The starting design is a nanobody modelled against a phage tail tube protein from Ruminococcus, with all three CDR loops resting on the target's strands and the neighboring loops and helices.

Target: MTKKSYGRLILGGHDFQVKDCGMTKFYIFDNDEDIDEERDIITKTVSMEVSFEKGSFDNEEITPRLNINEFPTGKTTLSEMIGMEFEVSSIKEAFEREDTLYVFEHEPLVNYKWSIIGVEDNLVHVKISGTAITDGYSKPPKTAVFEGEFWLAH

Starting nanobody: EVQLVESGGGVVQPGRSLRLSCAASGFTFSEYNMHWVRQAPGKGLEWIGNISFGGSTNYNPSLKSLVTISRDDSTNTLYLQMNSLRAEDTAIYYCARTKGRGFYYGIRGLVYWGKGTLVTVSS

Structure prediction before any mutation:
């Protein structure tokens, strides 16, 4: 039986395979603001957690994890969300959202954008790209460009 | 109304183990990441760790060998297992939840708190 690839993260040119486990998932929840405002239509938020297999970065062994917290979609179904793009254009916004990439510790992203590409074999196909902090203790903080393409259970 | 109620605290001898519980109500427990935080007398808040609604755990590196966080979604209960307790583990232990369903590390973003349970490690 051939093992299916669920995608990869490229961080500063280093490749990390997605780990298919309960900690790799696309999430769809009712939007609490719609509920709190007692709206007639309760739309959905989306978020994701993506775990990766162990790999090498800067001569160290790391196990990355990506956490992208809830975005409102204004939609009620996943099929309506296909083609949507989400963007965080500043480290201040990413820090306030607490979106992170774990490299040597949980670090805020500098910026990123991501898209829902489609649904394939009951997996949500997403792409993401941006800049991550890889060492927040340096002055200035060390960063790396990243990109990812994932197929996530939902 | 979100409610979090810790229990299981008390006086224990050094070297012993203790399991704390947090009973949750007023929200869909299975959809939220849950956290443990402690505060020793005269000290600031110290994040212990969390457990996601997907089951993943993250721990304060200084405590990772001493604690285990677990959850039971069928009883809406969060647990903290502490082993080999020391005098410096004397603290009020709180369970906490974020405002939304986000993945947060550390105490920033924790909005709902229980009133805590006191653990005193003393011979």
């Amino acid at each position: 039986m051939t093992k299916k690839s669920y995608g990869r993260l490229i961080l500063g040119g280093h490749d990390f395979q997605v780990k298919d486990c309960g900690m790799t998932k696309f999430y769809i929840f009712d939007n609490d603001e719609d509920i709190d405002e007692e709206r007639d239509i309760i739309t959905k938020t989306v978020s994701m957690e993506v775990s990766f297999e162990k790999g090498s970065f800067d001569n160290e062994e790391i196990t990355p994890r990506l956490n992208i917290n809830e975005f409102p979609t204004g939609k009620t179904t996943l099929s309506e969300m296909i083609g949507m793009e989400f963007e965080v254009s500043s480290i201040k916004e990413a820090f306030e959202r607490e979106d992170t990439l774990y490299v040597f510790e949980h670090e805020p992203l500098v910026n990123y954008k991501w898209s829902i590409i489609g649904v394939e074999d009951n997996l949500v196909h997403v792409k993401i790209s941006g800049t991550a902090i890889t060492d927040g203790y340096s002055k200035p903080p060390k960063t790396a460009v990243f990109e990812g393409e994932f197929w996530l259970a939902h | 109304e979100v409610q979090l109620v810790e229990s299981g605290g008390g006086v224990v001898q050094p070297g012993r183990s203790l399991r704390l519980s947090c009973a949750a109500s007023g929200f869909t427990f299975s959809e939220y990441n849950m956290h443990w935080v402690r505060q020793a007398p005269g000290k600031g808040l110290e994040w212990i760790g969390n457990i996601s609604f997907g089951g993943s755990t993250n721990y304060n590196p200084s405590l990772k060998s001493l604690v285990t966080i677990s959850r039971d979604d069928s009883t809406n209960t969060l647990y903290l297992q502490m082993n080999s307790l020391r005098a410096e583990d004397t603290a009020i232990y709180y369970c906490a939840r974020t405002k939304g369903r986000g993945f947060y590390y550390g105490i920033r973003g924790l909005v709902y708190w229980g009133k805590g349970t006191l653990v005193t490690v003393s011979s």

Numbering is sequential along each chain, not an antibody scheme. The binder's Glu31, Phe53 and Phe103 cover an aromatic patch formed by target Tyr27 and Phe29, while its Arg101 and Arg108 form salt bridges with acidic side chains. Every structure here is computed, and every binding outcome is a prediction, not a measurement. Each mutant is built on the best design so far, the baseline, and compared with it.

S52Y replaces a CDR2 serine that grazes target Glu49. The predicted outcome is improved binding, and this mutant becomes the baseline. Tyr52 only brushes target Glu49, Arg65 and Asn67; it may fill spare room, but such light contacts hardly explain the gain.

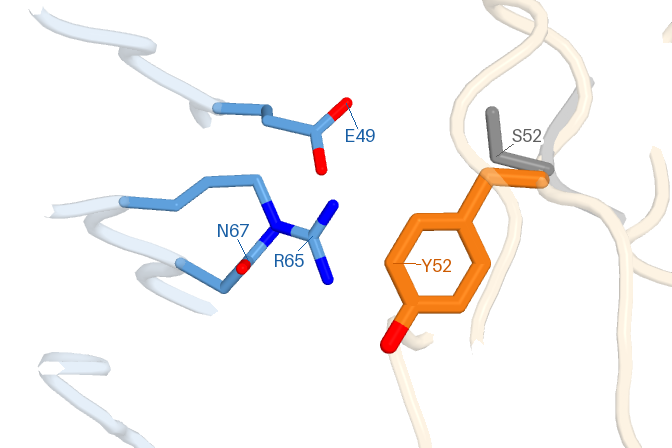
S52Y, with the old side chain gray, the new one orange, and target Glu49, Arg65 and Asn67 blue. These views use one predicted model apiece and draw its polar contacts as dashes; the discussion ignores those that don't recur across predictions.

F103M and Y104G remove two CDR3 rings: Phe103 lies against target Tyr27, Glu49 and Asn67, and Tyr104 against target Glu98. Set against the baseline, this is a far weaker predicted binder. It has no reliable placement, possibly through lost packing at either site.

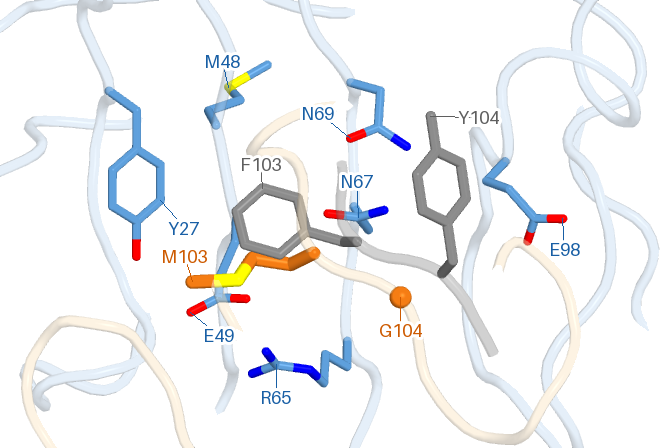
F103M and Y104G near target Tyr27, Glu49, Asn67 and Glu98.

N58R changes a CDR2 asparagine that hydrogen-bonds to target Arg65 and His106. The modelled interaction is severely undermined. The new contacts are uncertain, but arginine probably cannot reproduce those short-range bonds.

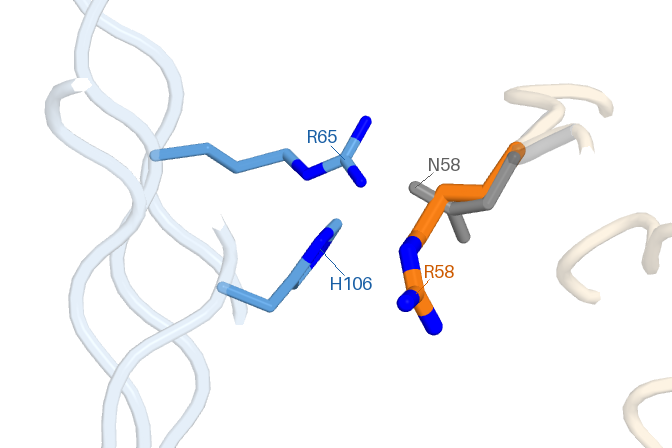
N58R laid onto the earlier pose, beside target Arg65 and His106.

E31W and G55V alter a CDR1 glutamate resting on target Phe29 and a CDR2 glycine skimming target Met23. The mutant is expected to bind far less strongly. No clear arrangement emerges, and added bulk at either position could be responsible.

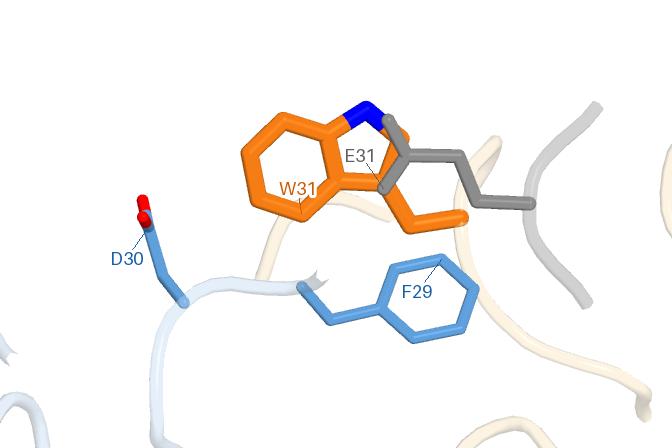
E31W beside target Phe29 and Asp30.

E31K reverses the charge of the same glutamate on target Phe29. It is predicted to be highly unfavorable for binding. The complex is unresolved, and a contact with phenylalanine does not explain the preference for glutamate.

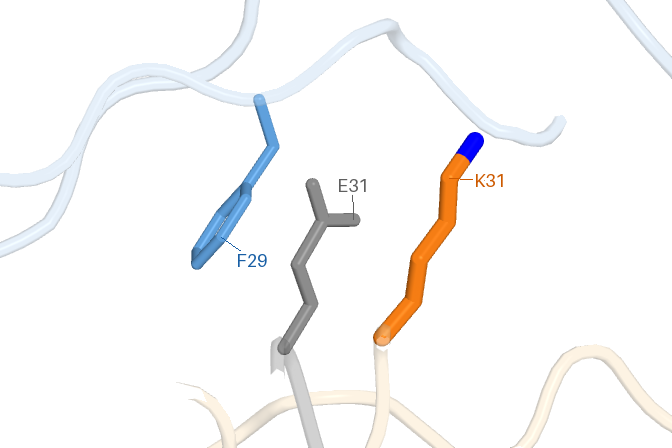
E31K beside target Phe29.

N58A removes the amide that bonds to target Arg65 and His106. The computed result is a large loss of binding, with no dependable pose. Since both longer and shorter replacements suffer, asparagine's hydrogen bonds probably matter.

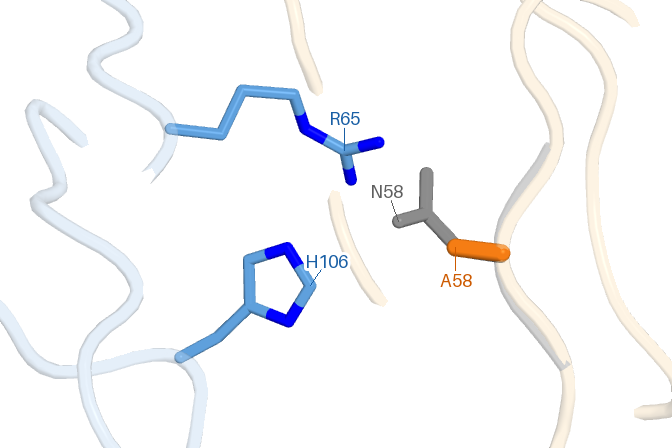
N58A laid onto the earlier pose, with target Arg65 and His106.

G102Y and Y105R change a CDR3 glycine grazing target Asn69 and a tyrosine leaning on target His106. This mutant is a much weaker predicted binder than the baseline. Its placement is uncertain; a crowded loop or a lost ring contact could each contribute.

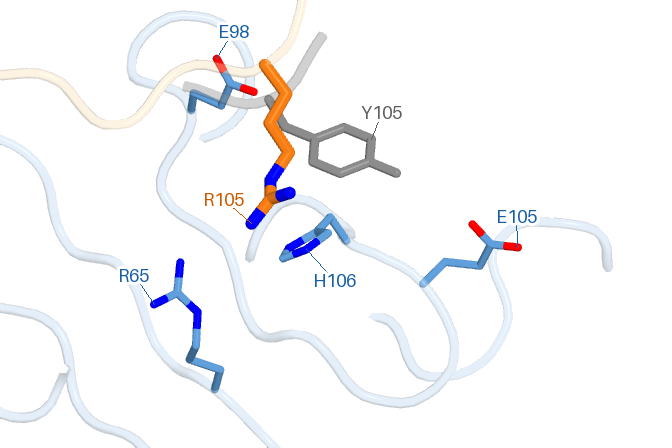
Y105R among target Arg65, Glu98, Glu105 and His106.

Y104G, now alone, strips away the side chain lying against target Glu98. The predicted interaction is weakened. Gly104 hardly reaches that glutamate, and a new contact between binder Phe103 and target Met48 apparently cannot compensate.

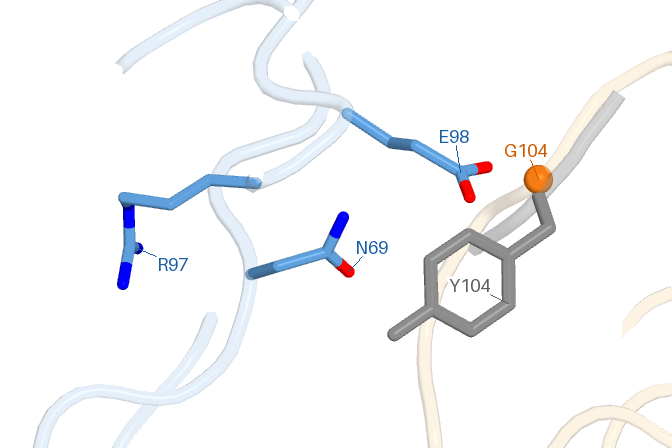
Y104G near target Asn69, Arg97 and Glu98.

G54D adds an acidic side chain where CDR2 passes lightly over target Gly22, Met23 and Tyr27. In the model, it seems to bind far less strongly. No trustworthy pose results, perhaps because this turn needs glycine's small size or flexibility.

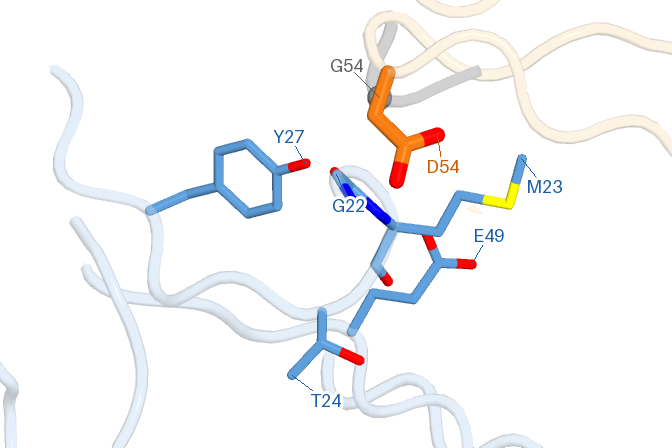
G54D laid onto the earlier pose, near target Gly22, Met23, Tyr27 and Glu49.

E31Q and Y104G alter the residues touching target Phe29 and Glu98, respectively. The pair is very unfavorable for predicted binding and leaves the contacts undefined. The loss exceeds that of Y104G alone, suggesting that even glutamine substitutes poorly for Glu31.

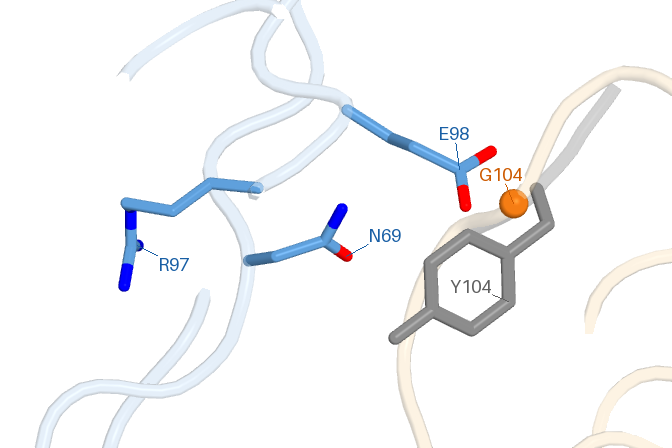
Y104G in the double mutant, with target Asn69, Arg97 and Glu98.

S56I replaces a CDR2 serine that touches target Met23 and hydrogen-bonds to target Glu49. Alongside it, R108K replaces a CDR3 arginine bonded to the target's Glu98 and Phe95 backbone. The predicted outcome is a loss of binding. The geometry is unclear, but isoleucine lacks a hydroxyl and lysine cannot match arginine's bonding pattern, so either might cost a polar contact.

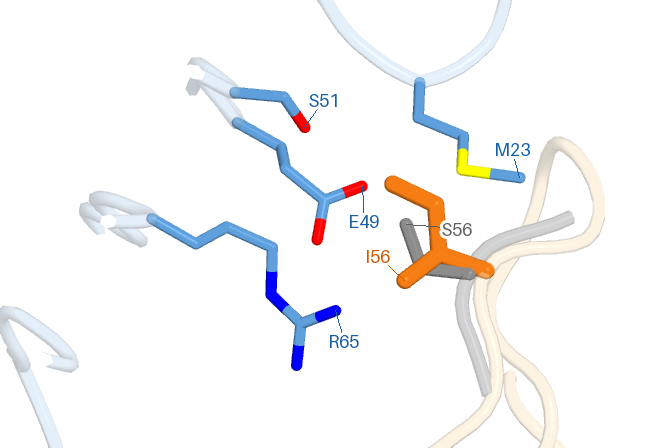
S56I laid onto the earlier pose, near target Met23 and Glu49.

Y104K swaps the ring against target Glu98 for a flexible, positive side chain. The mutant and the baseline are roughly equivalent predicted binders, so Tyr104 stays. Lys104 keeps the packing, and binder Phe103 adds target Met48. Given glycine's result, reach seems more important here than aromaticity.

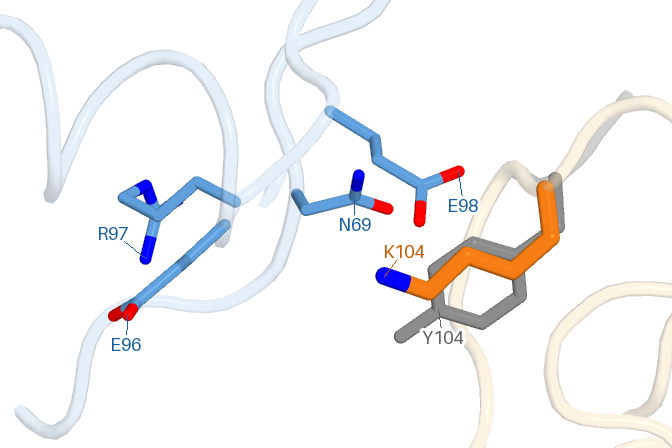
Y104K beside target Glu96, Arg97 and Glu98.

F53Y adds a hydroxyl to the CDR2 ring on target Tyr27 and Phe29, while R101W replaces a CDR3 arginine that lies on target Phe29 and pairs with target Asp32. Together they badly undermine the computed interaction. No firm pose remains; tryptophan cannot form the salt bridge, though the hydroxyl may also interfere.

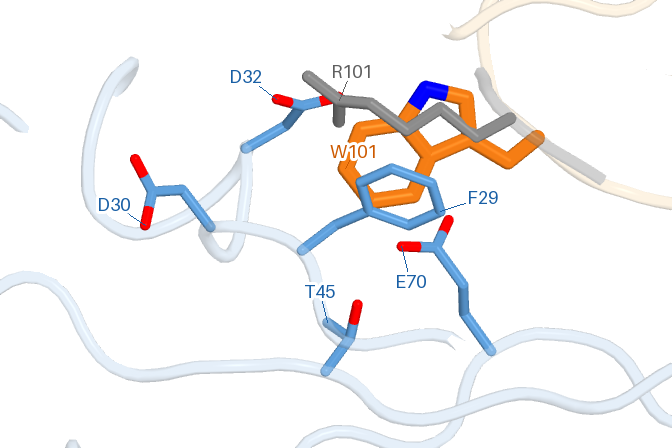
R101W laid onto the earlier pose, near target Phe29, Asp32 and Glu70.

G54T puts a neutral, branched residue at the glycine skirting target Gly22, Met23 and Tyr27. It is expected to bind less strongly than the baseline, and its contacts cannot be assigned. With aspartate also disfavored, size or backbone shape is a likelier cause than charge alone.

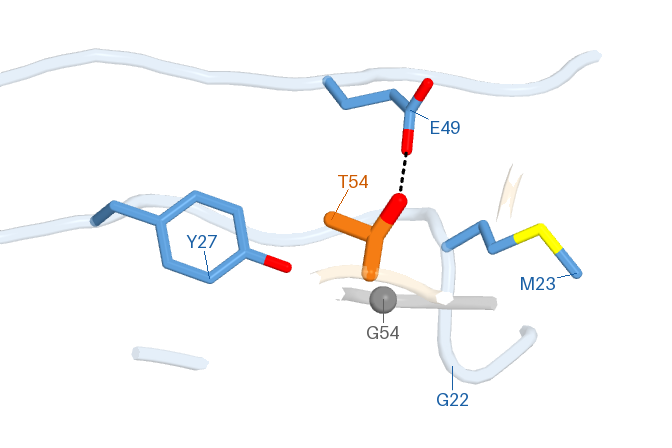
G54T near target Gly22, Met23 and Tyr27.

Y104W and Y105Q replace the tyrosines resting on target Glu98 and His106. The combination is strongly unfavorable for modelled binding. With no settled pose, the effect of enlarging one ring cannot be separated from that of removing the other.

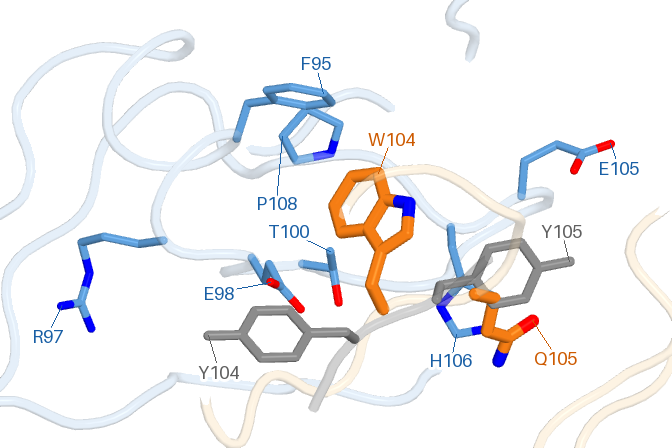
Y104W and Y105Q near target Phe95, Glu98 and His106.

F103Y modifies the ring against target Tyr27, Glu49 and Asn67, and R108M removes the charge paired with target Glu98. The predicted result is a steep loss of binding. The model offers no convincing placement; a buried hydroxyl and a missing salt bridge are both plausible causes.

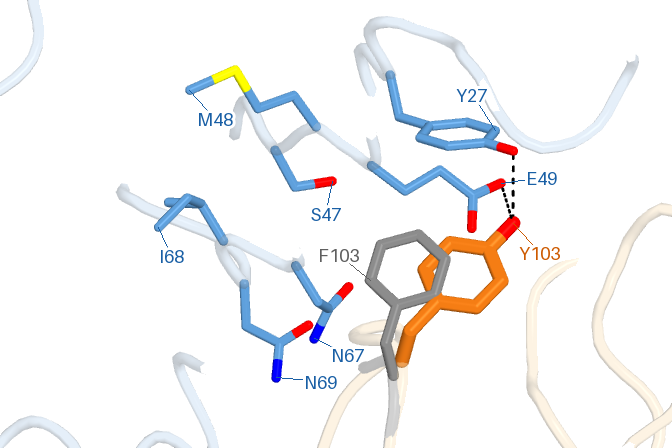
F103Y among target Tyr27, Met48, Glu49 and Asn67.

N33S changes a CDR1 residue with no lasting target contact, and G55R replaces the glycine skimming target Met23. This mutant is a far stronger predicted binder and becomes the baseline. Ser33 still makes no stable contact and Arg55 only brushes the methionine, but binder Phe103 gains packing against target Met48 and Ile68. The loops may settle differently, or positive charge may suit this acidic target; neither mutation can be credited alone.

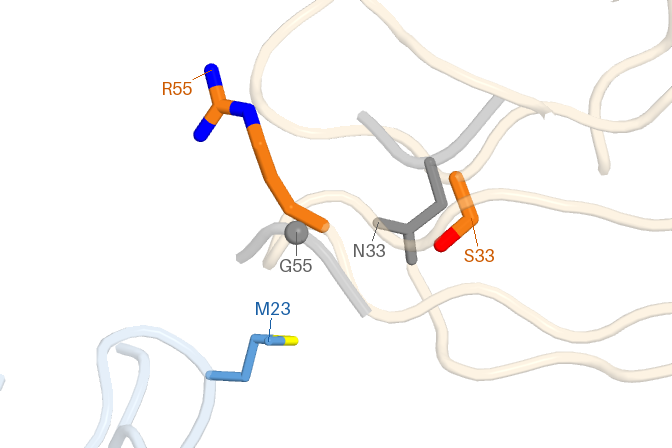
G55R and N33S, with target Met23.

I107M and G109N change two CDR3 residues, neither consistently touching the target. The modelled interaction is reinforced, and both are kept. Met107 still lacks a steady partner, while Asn109 hydrogen-bonds to target Glu98. That bond could help, although the two mutations are not tested separately.

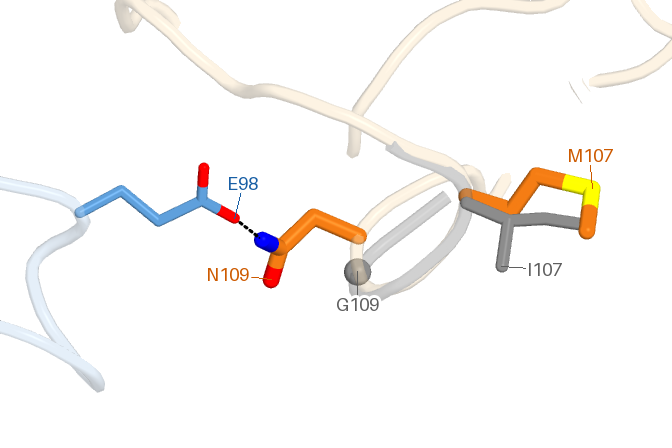
G109N and I107M, with target Glu98.

The best design overall carries N33S, S52Y, G55R, I107M and G109N. It is predicted to bind far better than the start, with a confidently modelled interface.

Final nanobody: EVQLVESGGGVVQPGRSLRLSCAASGFTFSEYSMHWVRQAPGKGLEWIGNIYFGRSTNYNPSLKSLVTISRDDSTNTLYLQMNSLRAEDTAIYYCARTKGRGFYYGMRNLVYWGKGTLVTVSS

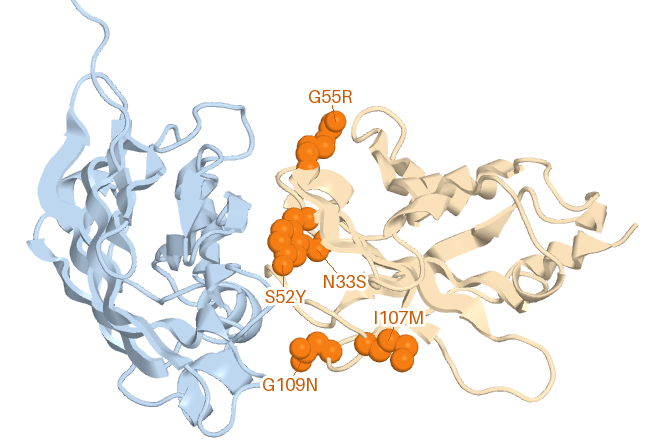
The final complex, with the target pale blue, the binder pale orange, and side chains that differ from the start as orange spheres.

For this target, the predictions favor a binder that covers the aromatic patch with rings and meets the surrounding acids with positive charges and hydrogen-bond donors. Binder Phe53 and Phe103 supply the central packing, and Tyr105 rests on target His106. Binder Arg101 pairs with target Asp32 and Glu70, and binder Arg108 with target Glu96 and Glu98. These five binder positions change only in double mutants, so their individual importance is inferred, as is that of the hydrogen bonds from Ser56 and Asn109.

Single mutations give firmer guidance. In the binder, the predictions favor glutamate at 31, tyrosine at 52, glycine at 54, asparagine at 58, and a side chain at 104 long enough to lie against target Glu98. They also favor two pairs, Ser33 with Arg55 and Met107 with Asn109. Every predicted gain comes from positions that initially touch the target lightly or not steadily, though Gly54 shows that a light contact need not mean a free position. The changes to avoid are adding a side chain there, reversing the charge at 31, and giving up established hydrogen bonds, salt bridges or packing.